# Side-chain substitutions in a minibinder against a DUF4143 domain

A single phenylalanine sits among the leucines, isoleucines and valines that line this site on a DUF4143 domain-containing protein from Actinomycetes. A 72-residue minibinder lays two helices across the site. All structures and binding effects described here come from computation, and none is an experimental observation.

Target: MLESFVVQEAIRQTTWMDDPVSAGYWRTRDDIEVDLVLERHDGAVVAIEVKAGDHVKRTQLSPLVALRDRLGSSFVAGITFYTGATGYEVDDRIHVLPIERLWT

Starting binder: MSEAYKAELKNALEIAIEMVEMYLRELEKKRKKAKKEGDEEEERDIEFDMSAMKAILSALRKRLSEIEKLMQ

Backbone model:
């Protein structure tokens, strides 16, 4: 219930504290969560997920799609990084990209 | 994929790269503050985040390069 309020407030507060970009997370009452949300001073948002596998199921992208749909034109891109070899766009402004393995 | 679509994707990647670069600079400032204050746990946590952001930045730059090649 209140988790959307917390995420929205965190994003807005960081924007007003003279940081050129703010970072936070987004979580809804249904346990939908985005690991990292970056917001620029003009409202542009980039959302980032990191996954350990080399395969991304469509359902695993639901948090990014939900954030995109709530933010509309402010949403620049949602990106899930994974250990597979191929970069591709799954849906409008939703991407899956290869990344070098992160240190455990 | 149309030229207009590729241009939009390129612009989105450029914005994402810029924002990750900005966040890395803020993390560097926070890391230096934590070091000056002797907060070793905070310093270590920030260094981990910076390492992850550098990997993400590298991946974004690689994708941008791929798209730029498609645009000729």
């Amino acid at each position: 219930m209140l988790e959307s309020f917390v995420v929205q407030e965190a994003i807005r507060q960081t924007t007003w504290m003279d940081d050129p970009v703010s970072a936070g997370y987004w979580r809804t009452r249904d346990d939908i969560e985005v690991d990292l949300v970056l917001e620029r001073h003009d409202g542009a948002v980039v959302a980032i997920e990191v996954k350990a596998g080399d395969h991304v199921k469509r359902t695993q992208l639901s948090p990014l799609v939900a954030l995109r749909d709530r933010l509309g034109s402010s949403f620049v891109a949602g990106i899930t990084f994974y250990t597979g070899a191929t970069g591709y766009e799954v849906d409008d402004r939703i991407h899956v990209l290869p990344i070098e393995r992160l240190w455990t | 994929m149309s030229e207009a679509y590729k241009a939009e994707l390129k612009n989105a990647l450029e914005i994402a790269i810029e924002m990750v670069e900005m966040y890395l600079r803020e993390l560097e400032k926070k890391r230096k503050k934590a070091k000056k204050e002797g907060d070793e746990e905070e310093e270590r946590d920030i260094e981990f985040d910076m390492s992850a952001m550098k990997a993400i930045l590298s991946a974004l730059r690689k994708r941008l390069s791929e798209i730029e090649k498609l645009m000729q």

Binder helix 2 packs against that phenylalanine, target F81, while helix 1 extends from target E89 to D19. Substitutions are always in the binder, and each mutant is compared with the parent sequence, the best design up to that point.

## 1. M22T + E26Q + A52F

Predicted affinity increases with M22T + E26Q + A52F. Glutamine at 26 removes a negative charge beside target D19 and hydrogen-bonds to the backbone of target V21. T22 keeps the methionine's packing on target P20 and V21, and F52 reaches target W103. Charge relief and added packing may both contribute. This mutant becomes the parent sequence.

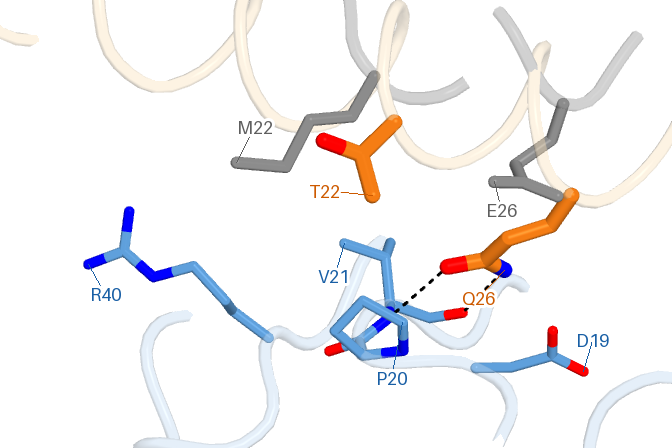
E26Q and M22T near target D19, P20 and V21, with old side chains gray, new ones orange and target residues blue. In every panel, a dashed line is a polar contact in that particular model; the text goes by what most predictions agree on, which may be fewer bonds.

## 2. K62I + R63S

K62I + R63S outperforms its parent in silico. In helix 2, R63 gives up a salt bridge to target E100, a hydrogen bond to the P98 backbone and packing on L97 and P98. S63 and I62 only graze the target, although binder D49 now packs on target M1. These contacts do not explain the gain. Both substitutions join the parent sequence.

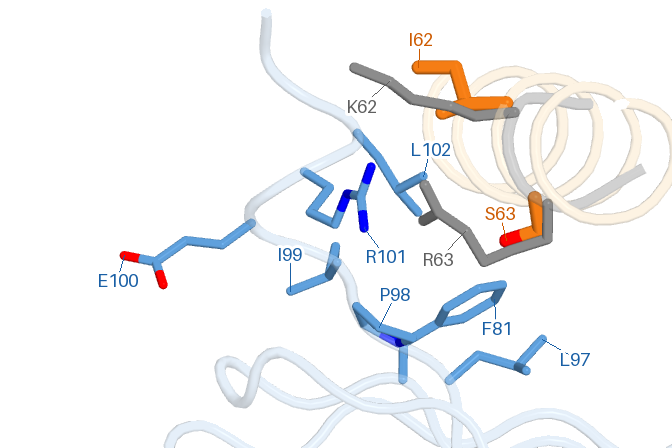
R63S and K62I beside target L97, P98, E100 and R101.

## 3. Y5L + A16M + Y23F

With Y5L + A16M + Y23F, predicted affinity decreases. M16 extends the alanine's contact with target V46 to I48 and A77 through I79. However, L5 loses the tyrosine's hydrogen bonds to target H95 and the E89 backbone, and F23 no longer packs on target S22. The extra hydrophobic contact brings no net benefit.

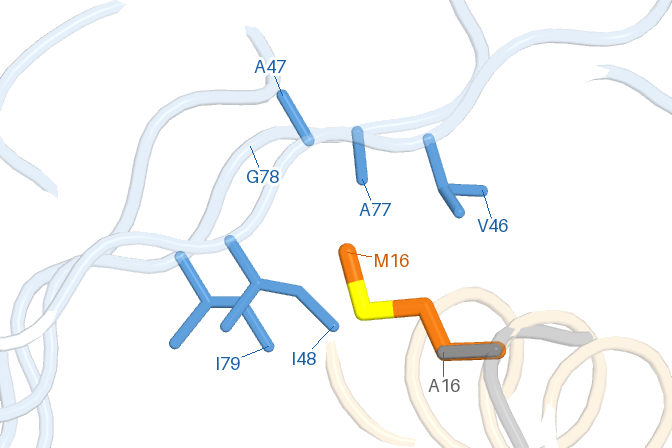
A16M among target V46, I48, A77 and I79.

## 4. L9F + Q26A

L9F + Q26A underperforms in silico. F9 packs on target H95 and L97 as leucine does, but the binder shifts. Alanine at 26 cannot reach the backbone of target V21 and only brushes D19, a plausible source of the loss.

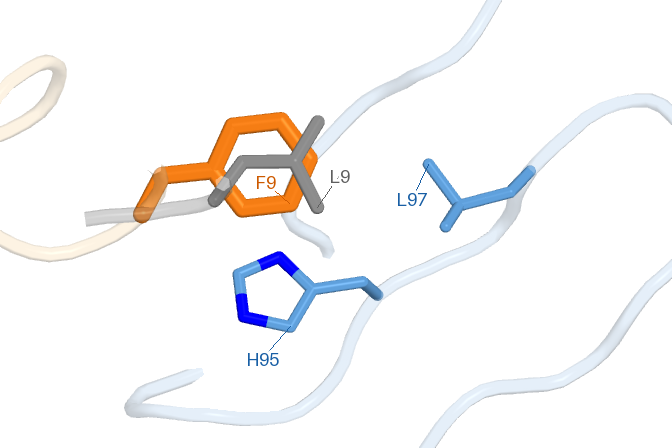
L9F against target H95 and L97.

## 5. L9S + V20I + F52I

Predicted affinity falls for L9S + V20I + F52I. S9 trades packing on target H95 and L97 for a hydrogen bond to E89. In a shifted pose, I20 gains target L38, and position 52 moves from target L36, where the parent now places it, to W103. Serine may leave a hydrophobic patch poorly covered.

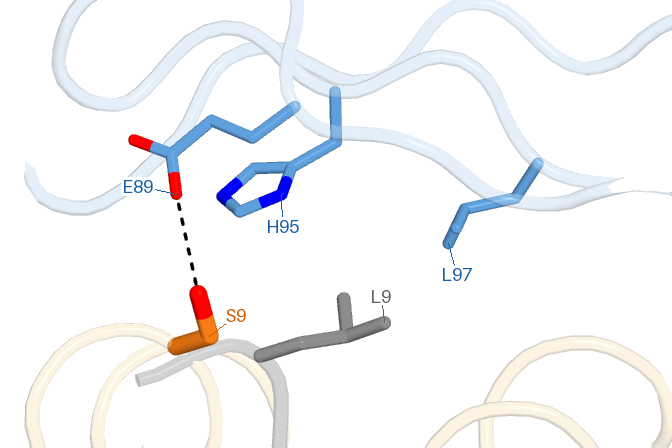
L9S near target E89, H95 and L97.

## 6. E8D + L13P

E8D + L13P sharply lowers predicted affinity. D8 no longer lies close to acidic target E89 and D92, which should help, and L13 has little target contact to lose. Proline, however, lacks the backbone NH that a helix needs and probably distorts helix 1. The pose shifts, and binder Y5 loses its hold on target H95.

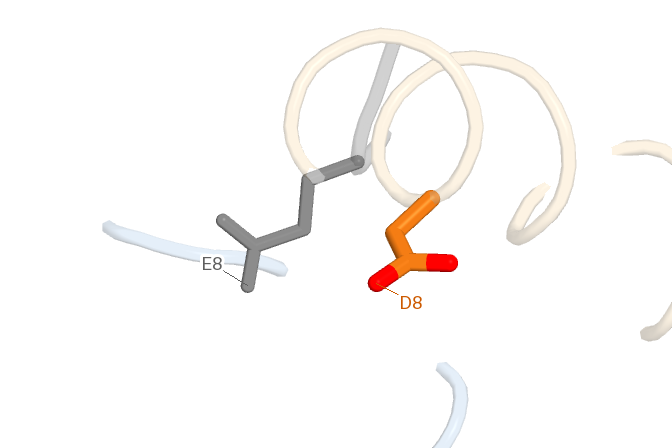
E8D with the old binder laid onto the new pose, and no target residue near enough to draw.

## 7. Q26Y + S63V + E66D

The parent sequence outperforms Q26Y + S63V + E66D in silico. Y26 retains only target D19, losing P20 and the V21 hydrogen bond, and the salt bridge from binder K30 to target D19 disappears. V63 adds packing on target L97, while D66 remains peripheral. The losses around D19 are the likelier cause.

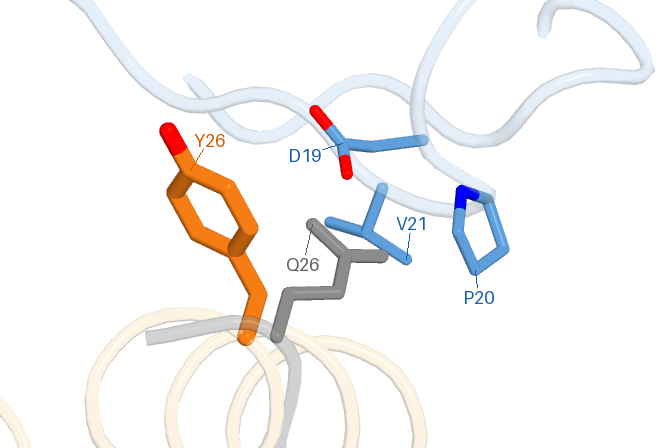
Q26Y beside target D19, P20 and V21.

## 8. Y5R + A59M

Y5R + A59M leaves predicted affinity about unchanged. R5 replaces the tyrosine's hydrogen bonds and packing with a salt bridge to target E89. M59 keeps target F81 and adds I99. The new contacts may offset the old, and the parent sequence stays.

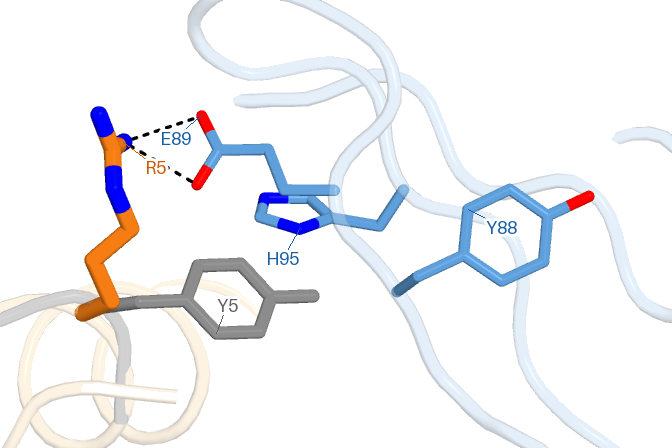
Y5R near target Y88, E89 and H95.

## 9. I15L + S63G

Predicted affinity decreases with I15L + S63G. L15 keeps target V76 and gains V46, but binder A16 loses V46, so that contact merely changes hands. G63 makes almost no contact, and glycine's flexibility may destabilize helix 2.

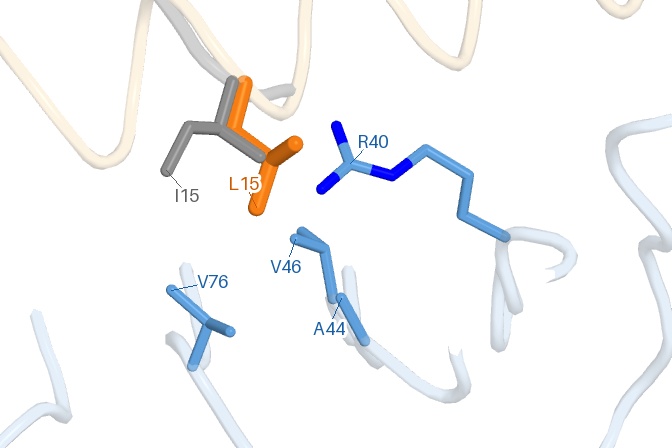
I15L near target V46 and V76.

## 10. Y5F + I62K + S63T

In silico, Y5F + I62K + S63T underperforms. Lacking the hydroxyl, F5 packs on target E89 but forms no hydrogen bonds. K62 lies loosely near target E100, T63 packs on target L97, and binder F52 leaves target L36. No single loss can be assigned the effect.

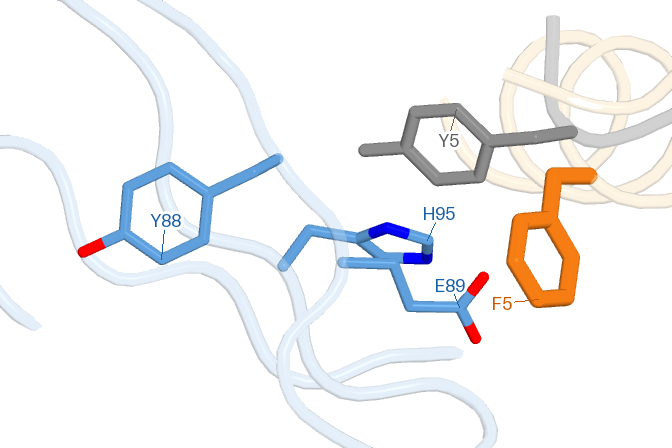
Y5F beside target Y88, E89 and H95.

## 11. M19D + Q26F + I62F

Predicted affinity drops steeply for M19D + Q26F + I62F, and the model finds no reliable binding arrangement. In the parent, M19 packs among target V21, L38, E39, R40 and V46. A short, charged aspartate suits this largely greasy pocket poorly and is the leading suspect, although F26 also removes a hydrogen-bonding group.

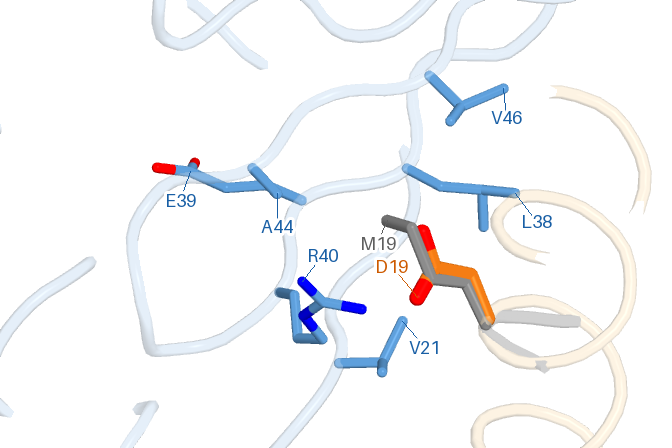
M19D laid onto the earlier design's pose, among target V21, L38, R40 and V46.

## 12. Y5A + I56L

Y5A + I56L performs about as well as the parent in silico and is not carried forward. L56 keeps target I48 and exchanges L36 for F81. A5 gives up nearly all of the tyrosine's contact with target E89 and H95, so either Y5 is dispensable or L56 compensates.

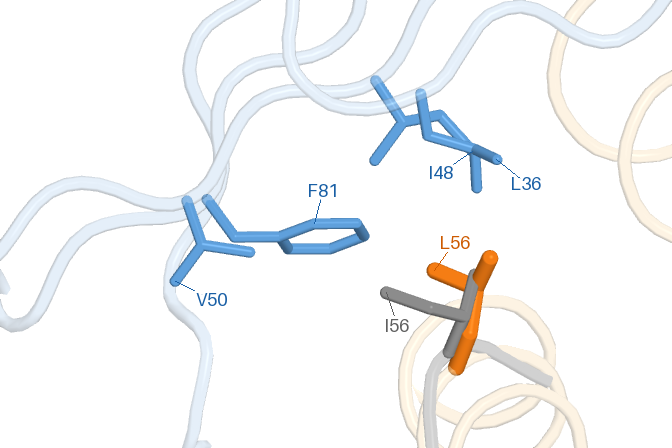
I56L among target L36, I48 and F81.

## 13. E8S + Q26E + D49L

E8S + Q26E + D49L reduces predicted affinity. S8 removes a like charge near target E89 and D92, but E26 restores one beside target D19 and loses the V21 hydrogen bond. L49 does not keep the aspartate's contact with target M1. The result fits a preference for glutamine at 26.

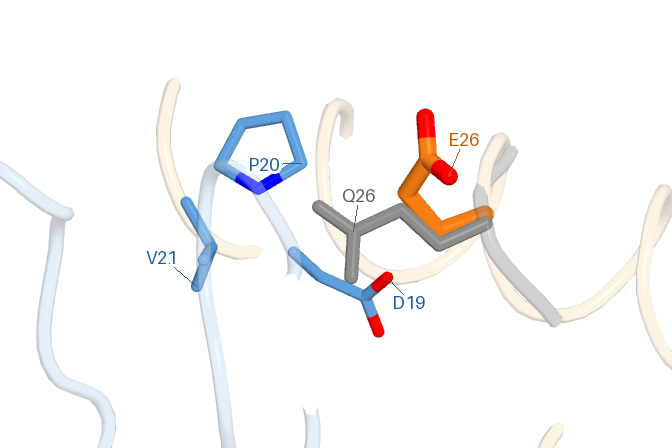
Q26E next to target D19, P20 and V21.

## 14. Y23D + E66K

Y23D + E66K underperforms the parent in silico. The Y23 ring covers target V21, S22 and A23, whereas aspartate only skims L38. The pose shifts and binder Q26 loses its bond to target V21, suggesting that the ring helps seat this part of helix 1. Position 66 makes little contact either way.

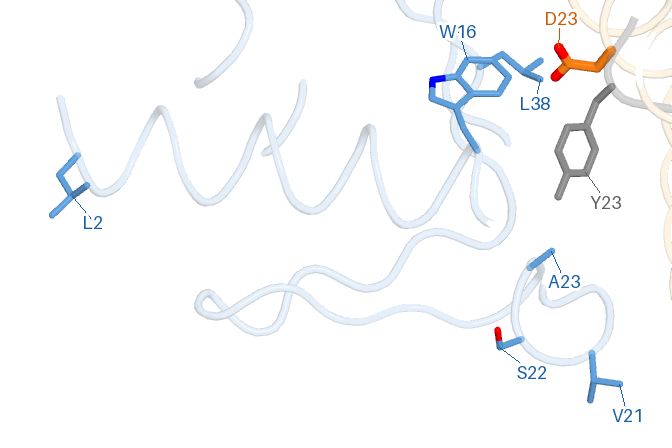
Y23D near target V21, S22, A23 and L38.

## 15. T22S + Q26N + F48Y

For T22S + Q26N + F48Y, predicted affinity is lower. S22, a methyl smaller, loses target P20. The shorter N26 amide bonds to target D19 instead of the V21 backbone, so reach appears to matter. Y48 makes no stable contact, and binder E18 loses its salt bridge to target R40.

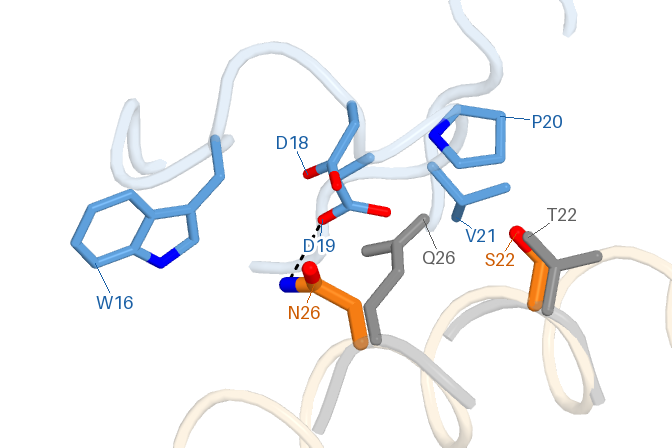
Q26N and T22S beside target D19, P20 and V21.

## 16. L13F + F48N + I62M

Predicted affinity holds roughly steady with L13F + F48N + I62M, and the parent sequence is retained. F13 gains packing on target H95 and L97, while binder Y5 loses H95 as the pose shifts. N48 and M62 forgo only marginal contacts, which may explain their tolerance.

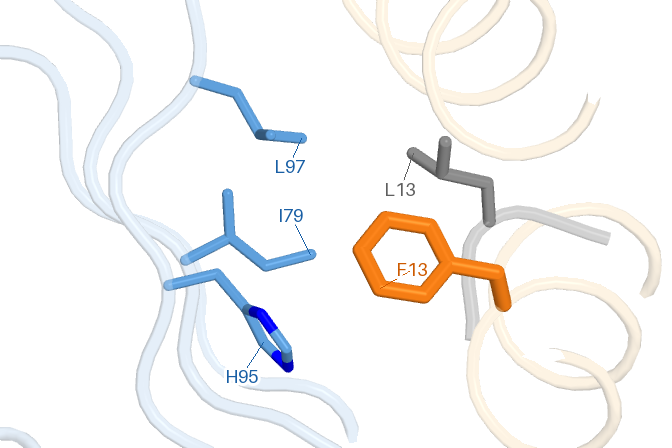
L13F near target I79, H95 and L97.

## 17. Q26M + M53H

Q26M + M53H decreases predicted affinity. M26 preserves packing on target D19, P20 and V21 but cannot donate the hydrogen bond. The more polar H53 loses the methionine's firm contact with target L36. Either change could account for the result.

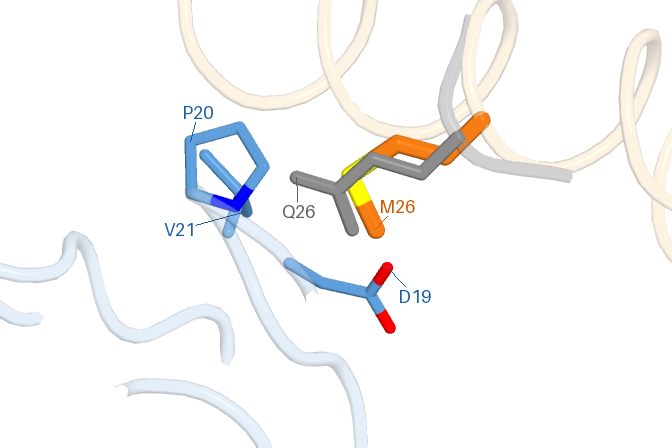
Q26M against target D19, P20 and V21.

## 18. Y5L + A16Y + Y23F

Y5L + A16Y + Y23F underperforms by a wide margin in silico. Y16 packs on target V46, I48, A77 and I79 and bonds to the A47 backbone, while L5 and F23 again lose target H95 and S22, respectively. Only position 16 differs from mutant 3, so tyrosine fares worse there than methionine, probably by crowding the interface.

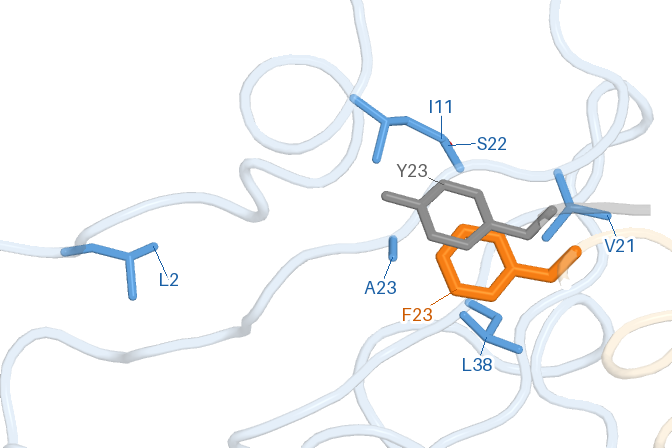
Y23F near target V21, A23 and L38.

## What the predictions favor

The best design is mutant 2, which carries M22T + E26Q + A52F + K62I + R63S and outperforms the starting binder in silico, with a confidently modelled interface.

Final binder: MSEAYKAELKNALEIAIEMVETYLRQLEKKRKKAKKEGDEEEERDIEFDMSFMKAILSALRISLSEIEKLMQ

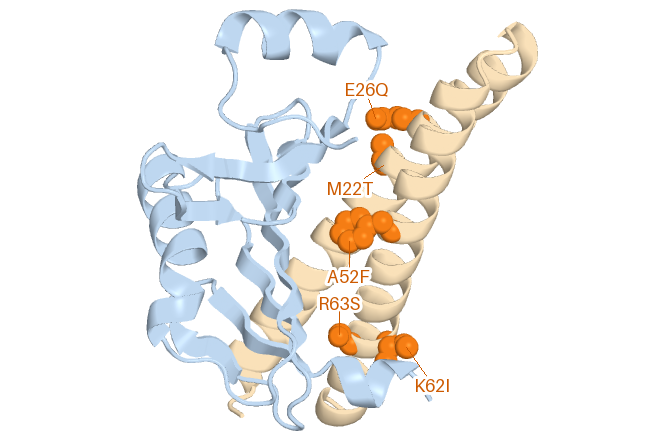
The final complex, with the target pale blue, the binder pale orange and side chains that differ from the start shown as orange spheres.

Because substitutions come in groups, these preferences are inferences. The predictions favor a hydrophobic center, with binder M19 against target V21, L38 and V46, an aromatic ring at 23, and leucine at 9 over target H95 and L97. In helix 2, nonpolar side chains at 52, 53, 56, 59 and 60 cover target L36, I48 and F81.

At the rim, the models favor glutamine at 26, which is neutral beside target D19 and long enough to bond to the V21 backbone. Binder E18 and K30 pair with target R40 and D19. Threonine at 22 and serine at 63 are worth keeping, the latter for reasons the contacts leave unclear, whereas positions 5 and 48 appear more tolerant. The predictions argue against acidic residues at 19, 23 or 26, a bulky ring at 16, and proline or glycine within the helices.